# Fitting an antibody to the helix and loops of an EthD domain

How does an antibody grip a surface that mixes grease with charge? The site on this EthD domain-containing protein consists mainly of a short helical stretch and neighboring loops, where methionine and alanine sit among acidic, basic and polar side chains. A binder has to cover the nonpolar parts without burying polar groups that have no partner.

The target sequence is: MSFNLLILYACHDDAKFDMQYYLHVHMPLVERYWRPAGLLGWKVIEFGAHHQSGDYAGCPPPRIANLMTWEDEESYCAASKGPGASEICADAMTFSNRKPIFITGTTVDMG

The starting antibody Fv is: VH: EVQLVQSGAEVKKPGESLKISCKGSGYTFTRTTIGWVRQMPGKGLEWMGIIKLHIDDIRYSPSFQGQVTISADKSISTAYLQWSSLKASDTAMYYCARLGIPALRESFWGQGTLVTVSS VL: DIQMTQSPSSLSASVGDRVTITCRASQSDLITLNWYQQKPGKAPKLLIYADSNLQSGVPSRFSGSGSGTDFTLTISSLQPEDFATYYCQQADFNLYTFGQGTKVEVK

The two are predicted to dock like this:
Amino acid sequence: MSFNLLILYACHDDAKFDMQYYLHVHMPLVERYWRPAGLLGWKVIEFGAHHQSGDYAGCPPPRIANLMTWEDEESYCAASKGPGASEICADAMTFSNRKPIFITGTTVDMG
Amino acid sequence: EVQLVQSGAEVKKPGESLKISCKGSGYTFTRTTIGWVRQMPGKGLEWMGIIKLHIDDIRYSPSFQGQVTISADKSISTAYLQWSSLKASDTAMYYCARLGIPALRESFWGQGTLVTVSS
Amino acid sequence: DIQMTQSPSSLSASVGDRVTITCRASQSDLITLNWYQQKPGKAPKLLIYADSNLQSGVPSRFSGSGSGTDFTLTISSLQPEDFATYYCQQADFNLYTFGQGTKVEVK
Repeated sequence: MSFNLLILYACHDDAKFDMQYYLHVHMPLVERYWRPAGLLGWKVIEFGAHHQSGDYAGCPPPRIANLMTWEDEESYCAASKGPGASEICADAMTFSNRKPIFITGTTVDMG
Repeated sequence: EVQLVQSGAEVKKPGESLKISCKGSGYTFTRTTIGWVRQMPGKGLEWMGIIKLHIDDIRYSPSFQGQVTISADKSISTAYLQWSSLKASDTAMYYCARLGIPALRESFWGQGTLVTVSS
Repeated sequence: DIQMTQSPSSLSASVGDRVTITCRASQSDLITLNWYQQKPGKAPKLLIYADSNLQSGVPSRFSGSGSGTDFTLTISSLQPEDFATYYCQQADFNLYTFGQGTKVEVK
């Protein structure tokens, strides 16, 4: 079963996020290091303002998500500690003014 | 090539205002972070604050909050550091820096602006 | 607020020596740790970015290591042009902070 990384951005009212940089600069950086390391694909989602509920235990809901699918958990864990990981992590300060939230999990079923 | 060129040295009196500039050239992506760094004579580097140009996010070090104003004019790739009322203790070298960005892998510093504040 | 403490504040060394400078962060949630070199009258120069990545044009005798709160800059064989002051610098989404510096002097 595939392993997933869900990254949530812009979780605060004052959050700022540069989608053009993310798609055209950051994601190529991610692919350069992580595609060979077992990244299978990714999906960037931008949520509409009036489709978000405002109560996540005192945290506003995210406006952007990226669902990254990996071959397996071992591949993800190795990549997250491997070549390019520190660069990828630090690059977030370029396109976002808020720290992202990382959530991981295994695919249980698909429709 | 990216270059940061700062405005020239200033000699001022206490109580006067001042605005110094840092002009970037060669690569004008609005995805950069520009920071201001103070170095008092014979002392280390002190981070004053940053501006993320593409999102207009300005953050100050606590020691400098309310003491200076950081701003930019993106149309001419220029960042500014401004005092409304200088003090003798503001005598220092001031650097602007384009901070290391992993995707760009570059960190560029201006040549510095010496500000002297004396009676 | 993250405080950065460098050790030592100064050291004396000879050409050829292995030099180690440490930097300790007060918290482990910093995003990146950089190392800079500054010579008198000059702007600082980036050596190491994002913990351990060597900046383009910087000699391979420089290396960065560490994680969490403890970071190290190593010069494997000191050269005459390496006598300078070295600074660590952390960044996160809110704040940038330099260490107080380490002066490397001729023995």

HC and LC mark the antibody's heavy and light chains, and residues are numbered sequentially along each chain. Each step makes several substitutions in the parent, the best design so far. Nothing here was measured: all structures and binding effects are computed predictions.

Step 1. The substitutions are LC D29Q + Y49N + N53K + F93H. In the parent, LC Y49 rests against target E87, LC N53 hydrogen-bonds to target S86, and LC F93 lies across target A92, M93 and the S96 to P100 loop, while LC D29 has no lasting partner. The variant is predicted to bind far worse and is dropped. It cannot be placed reliably on the target. Giving up two aromatic rings for more polar groups is a plausible cause, though the substitutions cannot be separated.

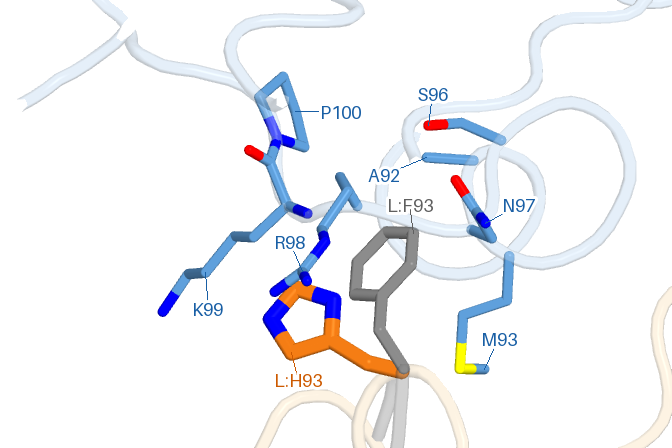
LC F93H is overlaid on the parent's pose beside target A92, M93 and S96 to P100, with the old side chain gray, the new one orange and target residues blue. In every panel, a dashed line is a polar contact in that particular model; only those that persist from model to model count as bonds in the text.

Step 2. Next comes HC R105L + LC Y96D. HC R105 forms a salt bridge with target E87 and a hydrogen bond with target Y33, and LC Y96 grazes target M93. Predicted affinity falls, so the parent stays. The binding geometry is uncertain, but leucine can make neither of arginine's polar bonds, and aspartate would bring a charge close to a greasy methionine.

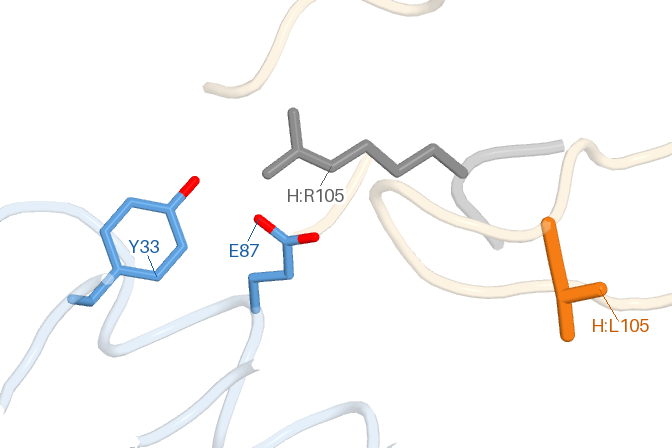
HC R105L is shown with target Y33 and E87.

Step 3. HC P102L + LC F93M changes a CDR-H3 proline that touches target E87 and A90, along with the phenylalanine spanning the target loop. This pair ranks far worse and is discarded. Again no dependable pose emerges. Both replacements are hydrophobic, which suggests that shape matters too: methionine has no flat ring, and leucine does not constrain the backbone as proline does.

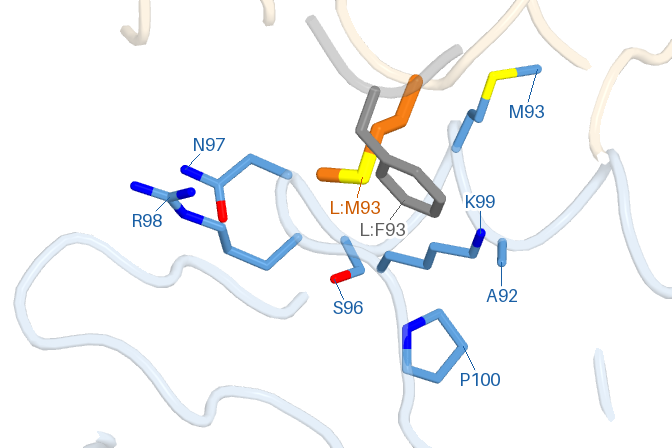
LC F93M is overlaid on the parent's pose near target A92, M93 and S96 to P100.

Step 4. HC K52R + H54N alters CDR-H2. HC K52 hydrogen-bonds to the backbone of target M93 and S96, while HC H54 touches target D18 and T94 and bonds to the T94 backbone. The design is predicted to bind better and becomes the parent. HC R52 retains the backbone bond to M93, though not to S96. HC N54 keeps the T94 bond and adds one to D18. A small amide bridging two parts of the target may explain the gain, but arginine could share the credit.

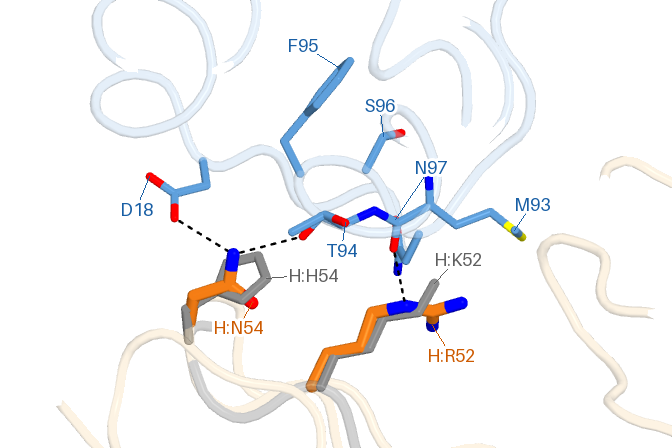
HC K52R + H54N is shown with target D18 and M93 to N97.

Step 5. In HC P102K + LC A50Y, the outgoing proline touches target E87, A90 and D91, and the alanine sits against target S86, hydrogen-bonding through its backbone. A much weaker binder is expected, and the parent is retained. HC K102 finds no stable partner despite the nearby acids. LC Y50 meets target S86, E87 and A90, but the antibody shifts, and LC Y49 loses target E87 while LC T32 loses target M93. The tyrosine may be too bulky to sit so close to the helix.

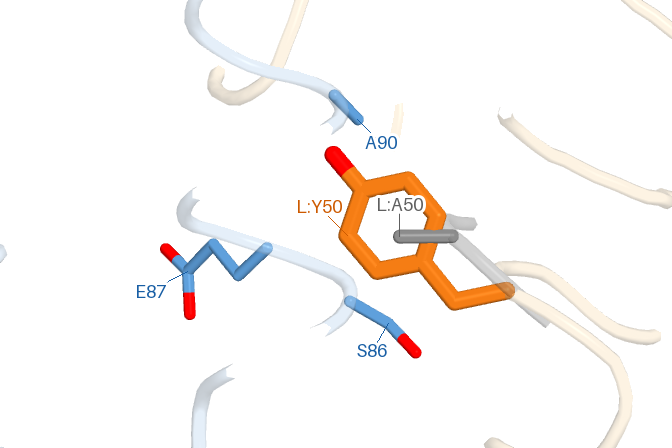
LC A50Y is shown beside target S86, E87 and A90.

Step 6. HC N54E + A103M replaces the asparagine bonded to target D18 and T94, plus an alanine that brushes target Y21, V25, L29, E87 and D91. Predicted affinity falls sharply, and neither substitution is kept. With no trustworthy pose, the reason is a chemical guess: glutamate would face the negative D18, and methionine may crowd the space around the alanine.

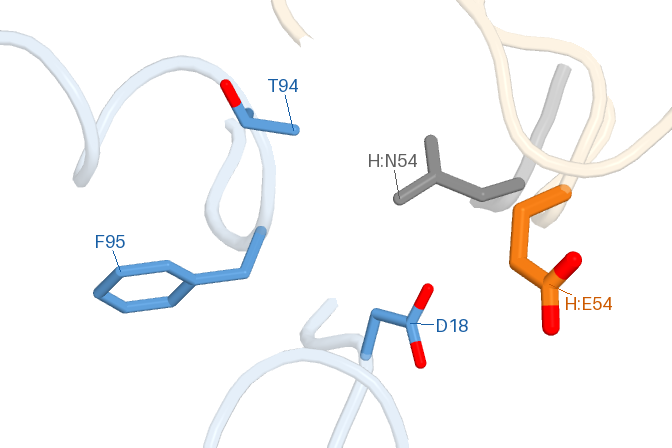
HC N54E is overlaid on the parent's pose next to target D18, T94 and F95.

Step 7. HC R31E + N54W takes on the same bridging asparagine, together with an arginine in light contact with target D18, Q20 and Y21. The result ranks far worse and is set aside. HC E31 holds nothing. HC W54 leans on target T94 and F95 without the old hydrogen bonds, while HC R52 loses its bond to target M93 and HC I55 leaves target F17 and D18. A large ring seems a poor exchange for this polar network, and reversing a charge near D18 probably adds to the cost.

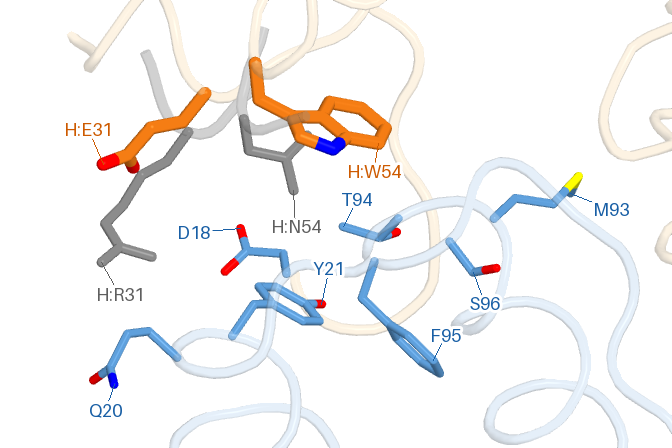
HC R31E + N54W is shown with target D18, Q20, Y21 and M93 to S96.

Step 8. HC T33I + G100A + L104N + E106P changes four residues that have no consistent contact with the target. Predicted affinity rises, and all four are carried forward. HC I33 now meets target T94, and HC N104 lightly touches target A90, D91, M93 and T94. HC A103 settles against target E87 and bonds to target D91 through its backbone, although HC P102 leaves that helix and HC R105 loses target Y33. HC A100 and P106 still do not engage the target, but they may help by stiffening CDR-H3 in a useful shape.

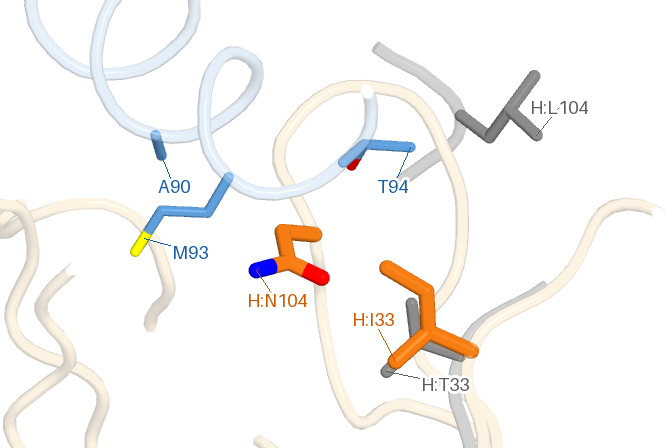
HC T33I + L104N is shown near target A90, M93 and T94, with the old binder overlaid on the new pose.

Step 9. The substitutions are HC R31N + R52S + D56Q + LC D92W. By now HC R31 forms a salt bridge with target D18. HC R52 bonds to the target M93 backbone, HC D56 makes a backbone bond with target K16, and LC D92 skims M93. The variant is predicted to bind much worse and goes no further. HC Q56 preserves its bond and LC W92 reaches target C89, K99 and P100, but HC N31 disengages and HC S52 only grazes target T94. The added surface apparently cannot repay the loss of the arginines' bonds.

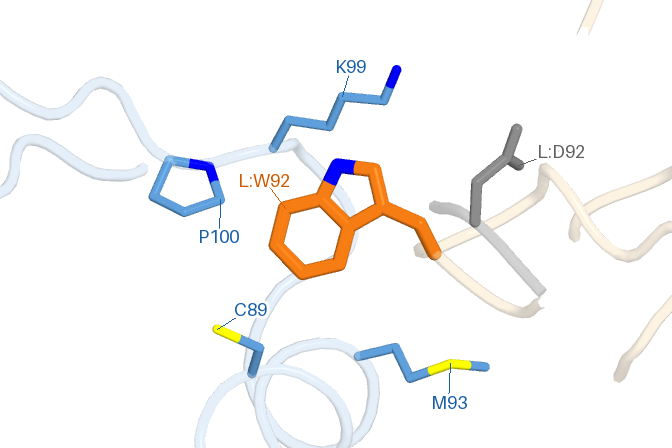
LC D92W is shown with target C89, M93, K99 and P100.

Step 10. HC P102I + N104F + LC A50Y + D51L adds hydrophobic bulk. The proline now rests on target L29, the asparagine lies loosely along target A90 to T94, and both LC residues are at target S86. This design ranks far below the parent and is dropped. HC I102 and F104 make only glancing contacts, LC L51 makes no lasting ones, and LC Y50 lies against target E87 and A90. HC R31 also loses its salt bridge and HC I33 loses target T94, suggesting that the larger groups disturb the overall fit.

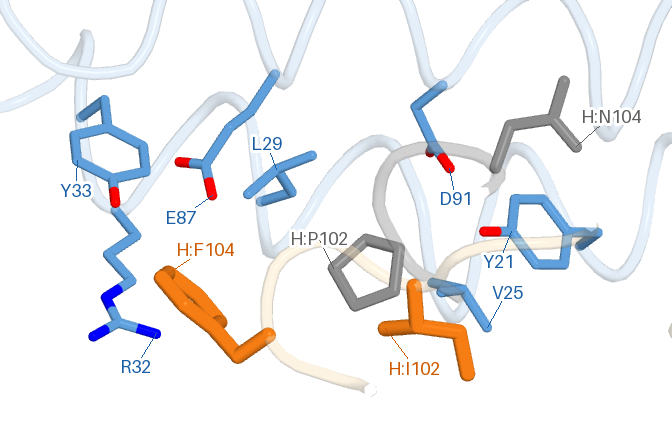
HC P102I + N104F is shown among target Y21, V25, L29, R32, Y33, E87 and D91.

Step 11. LC I31F + N94Q swaps an isoleucine touching target C89 and M93 and an asparagine with no regular partner. Predicted affinity is essentially unchanged, so the parent stays. LC F31 keeps both contacts and extends to target K99. LC Q94 bonds to the target N97 backbone, but HC R59 loses its own bond there, which may make this an even trade.

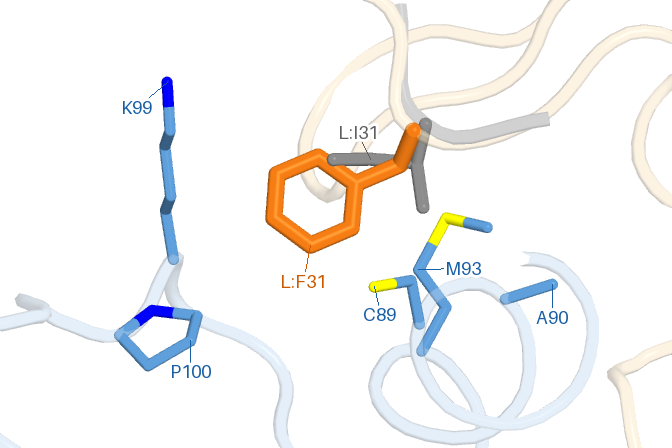
LC I31F is shown with target C89, A90, M93, K99 and P100.

Step 12. HC R31N + R59F + LC Y49N + F93S replaces the arginines bonded to target D18 and N97, the tyrosine on target E87 and the phenylalanine across the target loop. HC R59 also sits near the like-charged target R98. The variant is expected to be a far weaker binder and is not kept. Of the new residues, only LC S93 holds a contact, with target K99. Removing a possible repulsion and gaining a salt bridge from LC D92 to K99 seem too little to offset these losses.

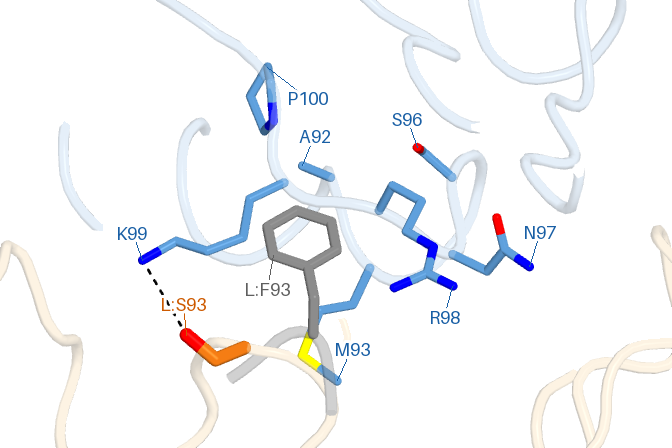
LC F93S is shown beside target A92, M93 and S96 to P100.

Step 13. HC N54H + S107T + LC T32V + S52T restores histidine at the position bonded to target D18 and T94. LC T32 touches target A90 and M93, and neither serine engages the target. The design ranks worse, leaving the parent in place. HC H54 touches D18 and T94 but hydrogen-bonds to neither, LC V32 keeps only A90, and HC I33 loses T94. This fits a preference for asparagine at HC 54, though the valine may contribute.

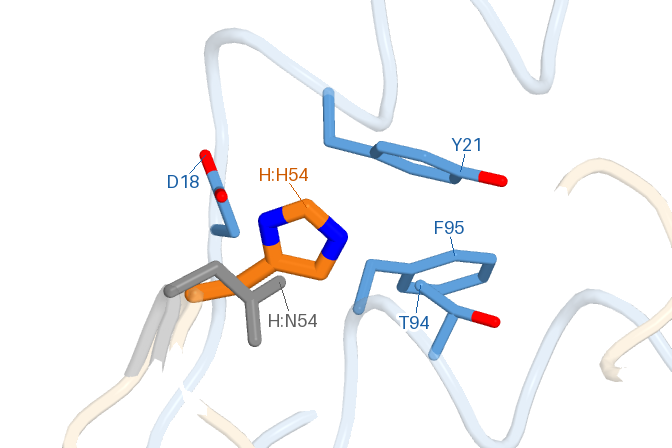
HC N54H is shown with target D18, Y21, T94 and F95.

Step 14. HC P102V + LC F93Q replaces the proline on target L29 and the ring covering target A92, M93 and the adjoining loop. Predicted affinity falls steeply, and the pair is discarded. HC V102 touches target D91 instead, and LC Q93 gives up target A92, S96 and P100. New salt bridges from LC D29 and D92 to target K99 do not rescue it, perhaps because exposed charge pairs are worth less than a close-fitting ring.

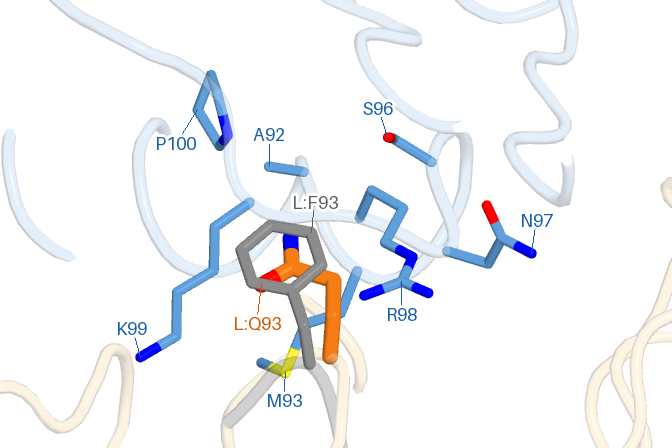
LC F93Q is shown against target A92, M93 and S96 to P100.

Step 15. In HC T32S + LC I31F + L33V + A91S, LC I31 touches target C89 and M93, LC A91 touches M93, and the other two residues have no persistent contact. The design is predicted to bind better and becomes the parent. LC S91 stays on M93, while LC F31 only brushes C89 and M93. The gains lie next door: LC L30 meets target C89 and K99, and LC D29 forms a salt bridge with K99, although LC A50 loses its bond to target S86. Since I31F brought no net gain in step 11, the combination probably works by repositioning CDR-L1.

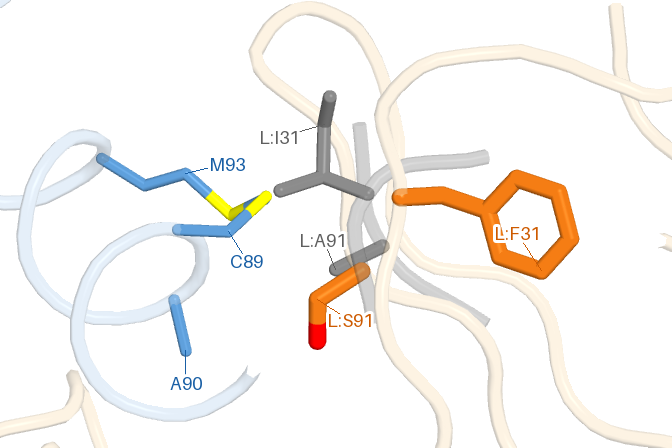
LC I31F + A91S is shown with target C89, A90 and M93.

The best design combines steps 4, 8 and 15. It has a confidently modelled interface and is predicted to bind far better than the start.

Its sequence is: VH: EVQLVQSGAEVKKPGESLKISCKGSGYTFTRSIIGWVRQMPGKGLEWMGIIRLNIDDIRYSPSFQGQVTISADKSISTAYLQWSSLKASDTAMYYCARLAIPANRPSFWGQGTLVTVSS VL: DIQMTQSPSSLSASVGDRVTITCRASQSDLFTVNWYQQKPGKAPKLLIYADSNLQSGVPSRFSGSGSGTDFTLTISSLQPEDFATYYCQQSDFNLYTFGQGTKVEVK

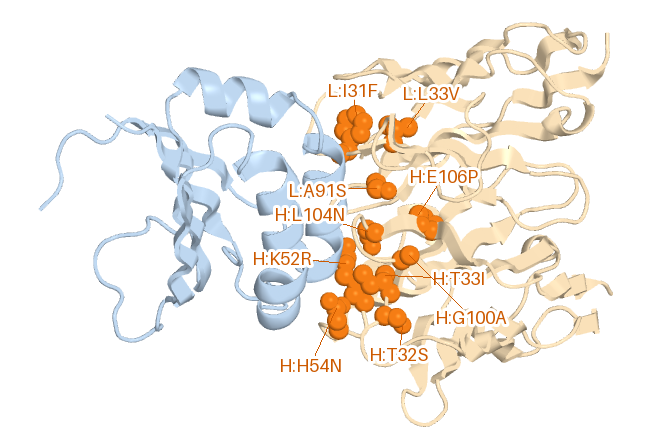
The final complex is shown with the target pale blue, the binder pale orange and side chains that differ from the start as orange spheres.

What does this target want? Substitutions always came in groups, so preferences at single positions are inferences. Around target D18 and the M93 and T94 backbone, the predictions favor hydrogen-bond donors: arginine at HC 31 and 52, and a compact asparagine at HC 54. Nearby, HC I33 and I55 supply nonpolar contact, while HC D57 and R59 bond to target N97.

Along the target helix, the predictions favor small residues at HC 103 and LC 50, asparagine at HC 104 and tyrosine at LC 49. Over target C89, M93 and the loop through P100, they favor LC L30 and the flat ring of LC F93, with LC D29 paired to target K99.

They disfavor acids facing target D18, extra bulk against the helix, and trading established hydrogen bonds for larger hydrophobic groups. Above all, they favor keeping LC F93 and HC P102, since every variant that replaces either is predicted to bind far worse.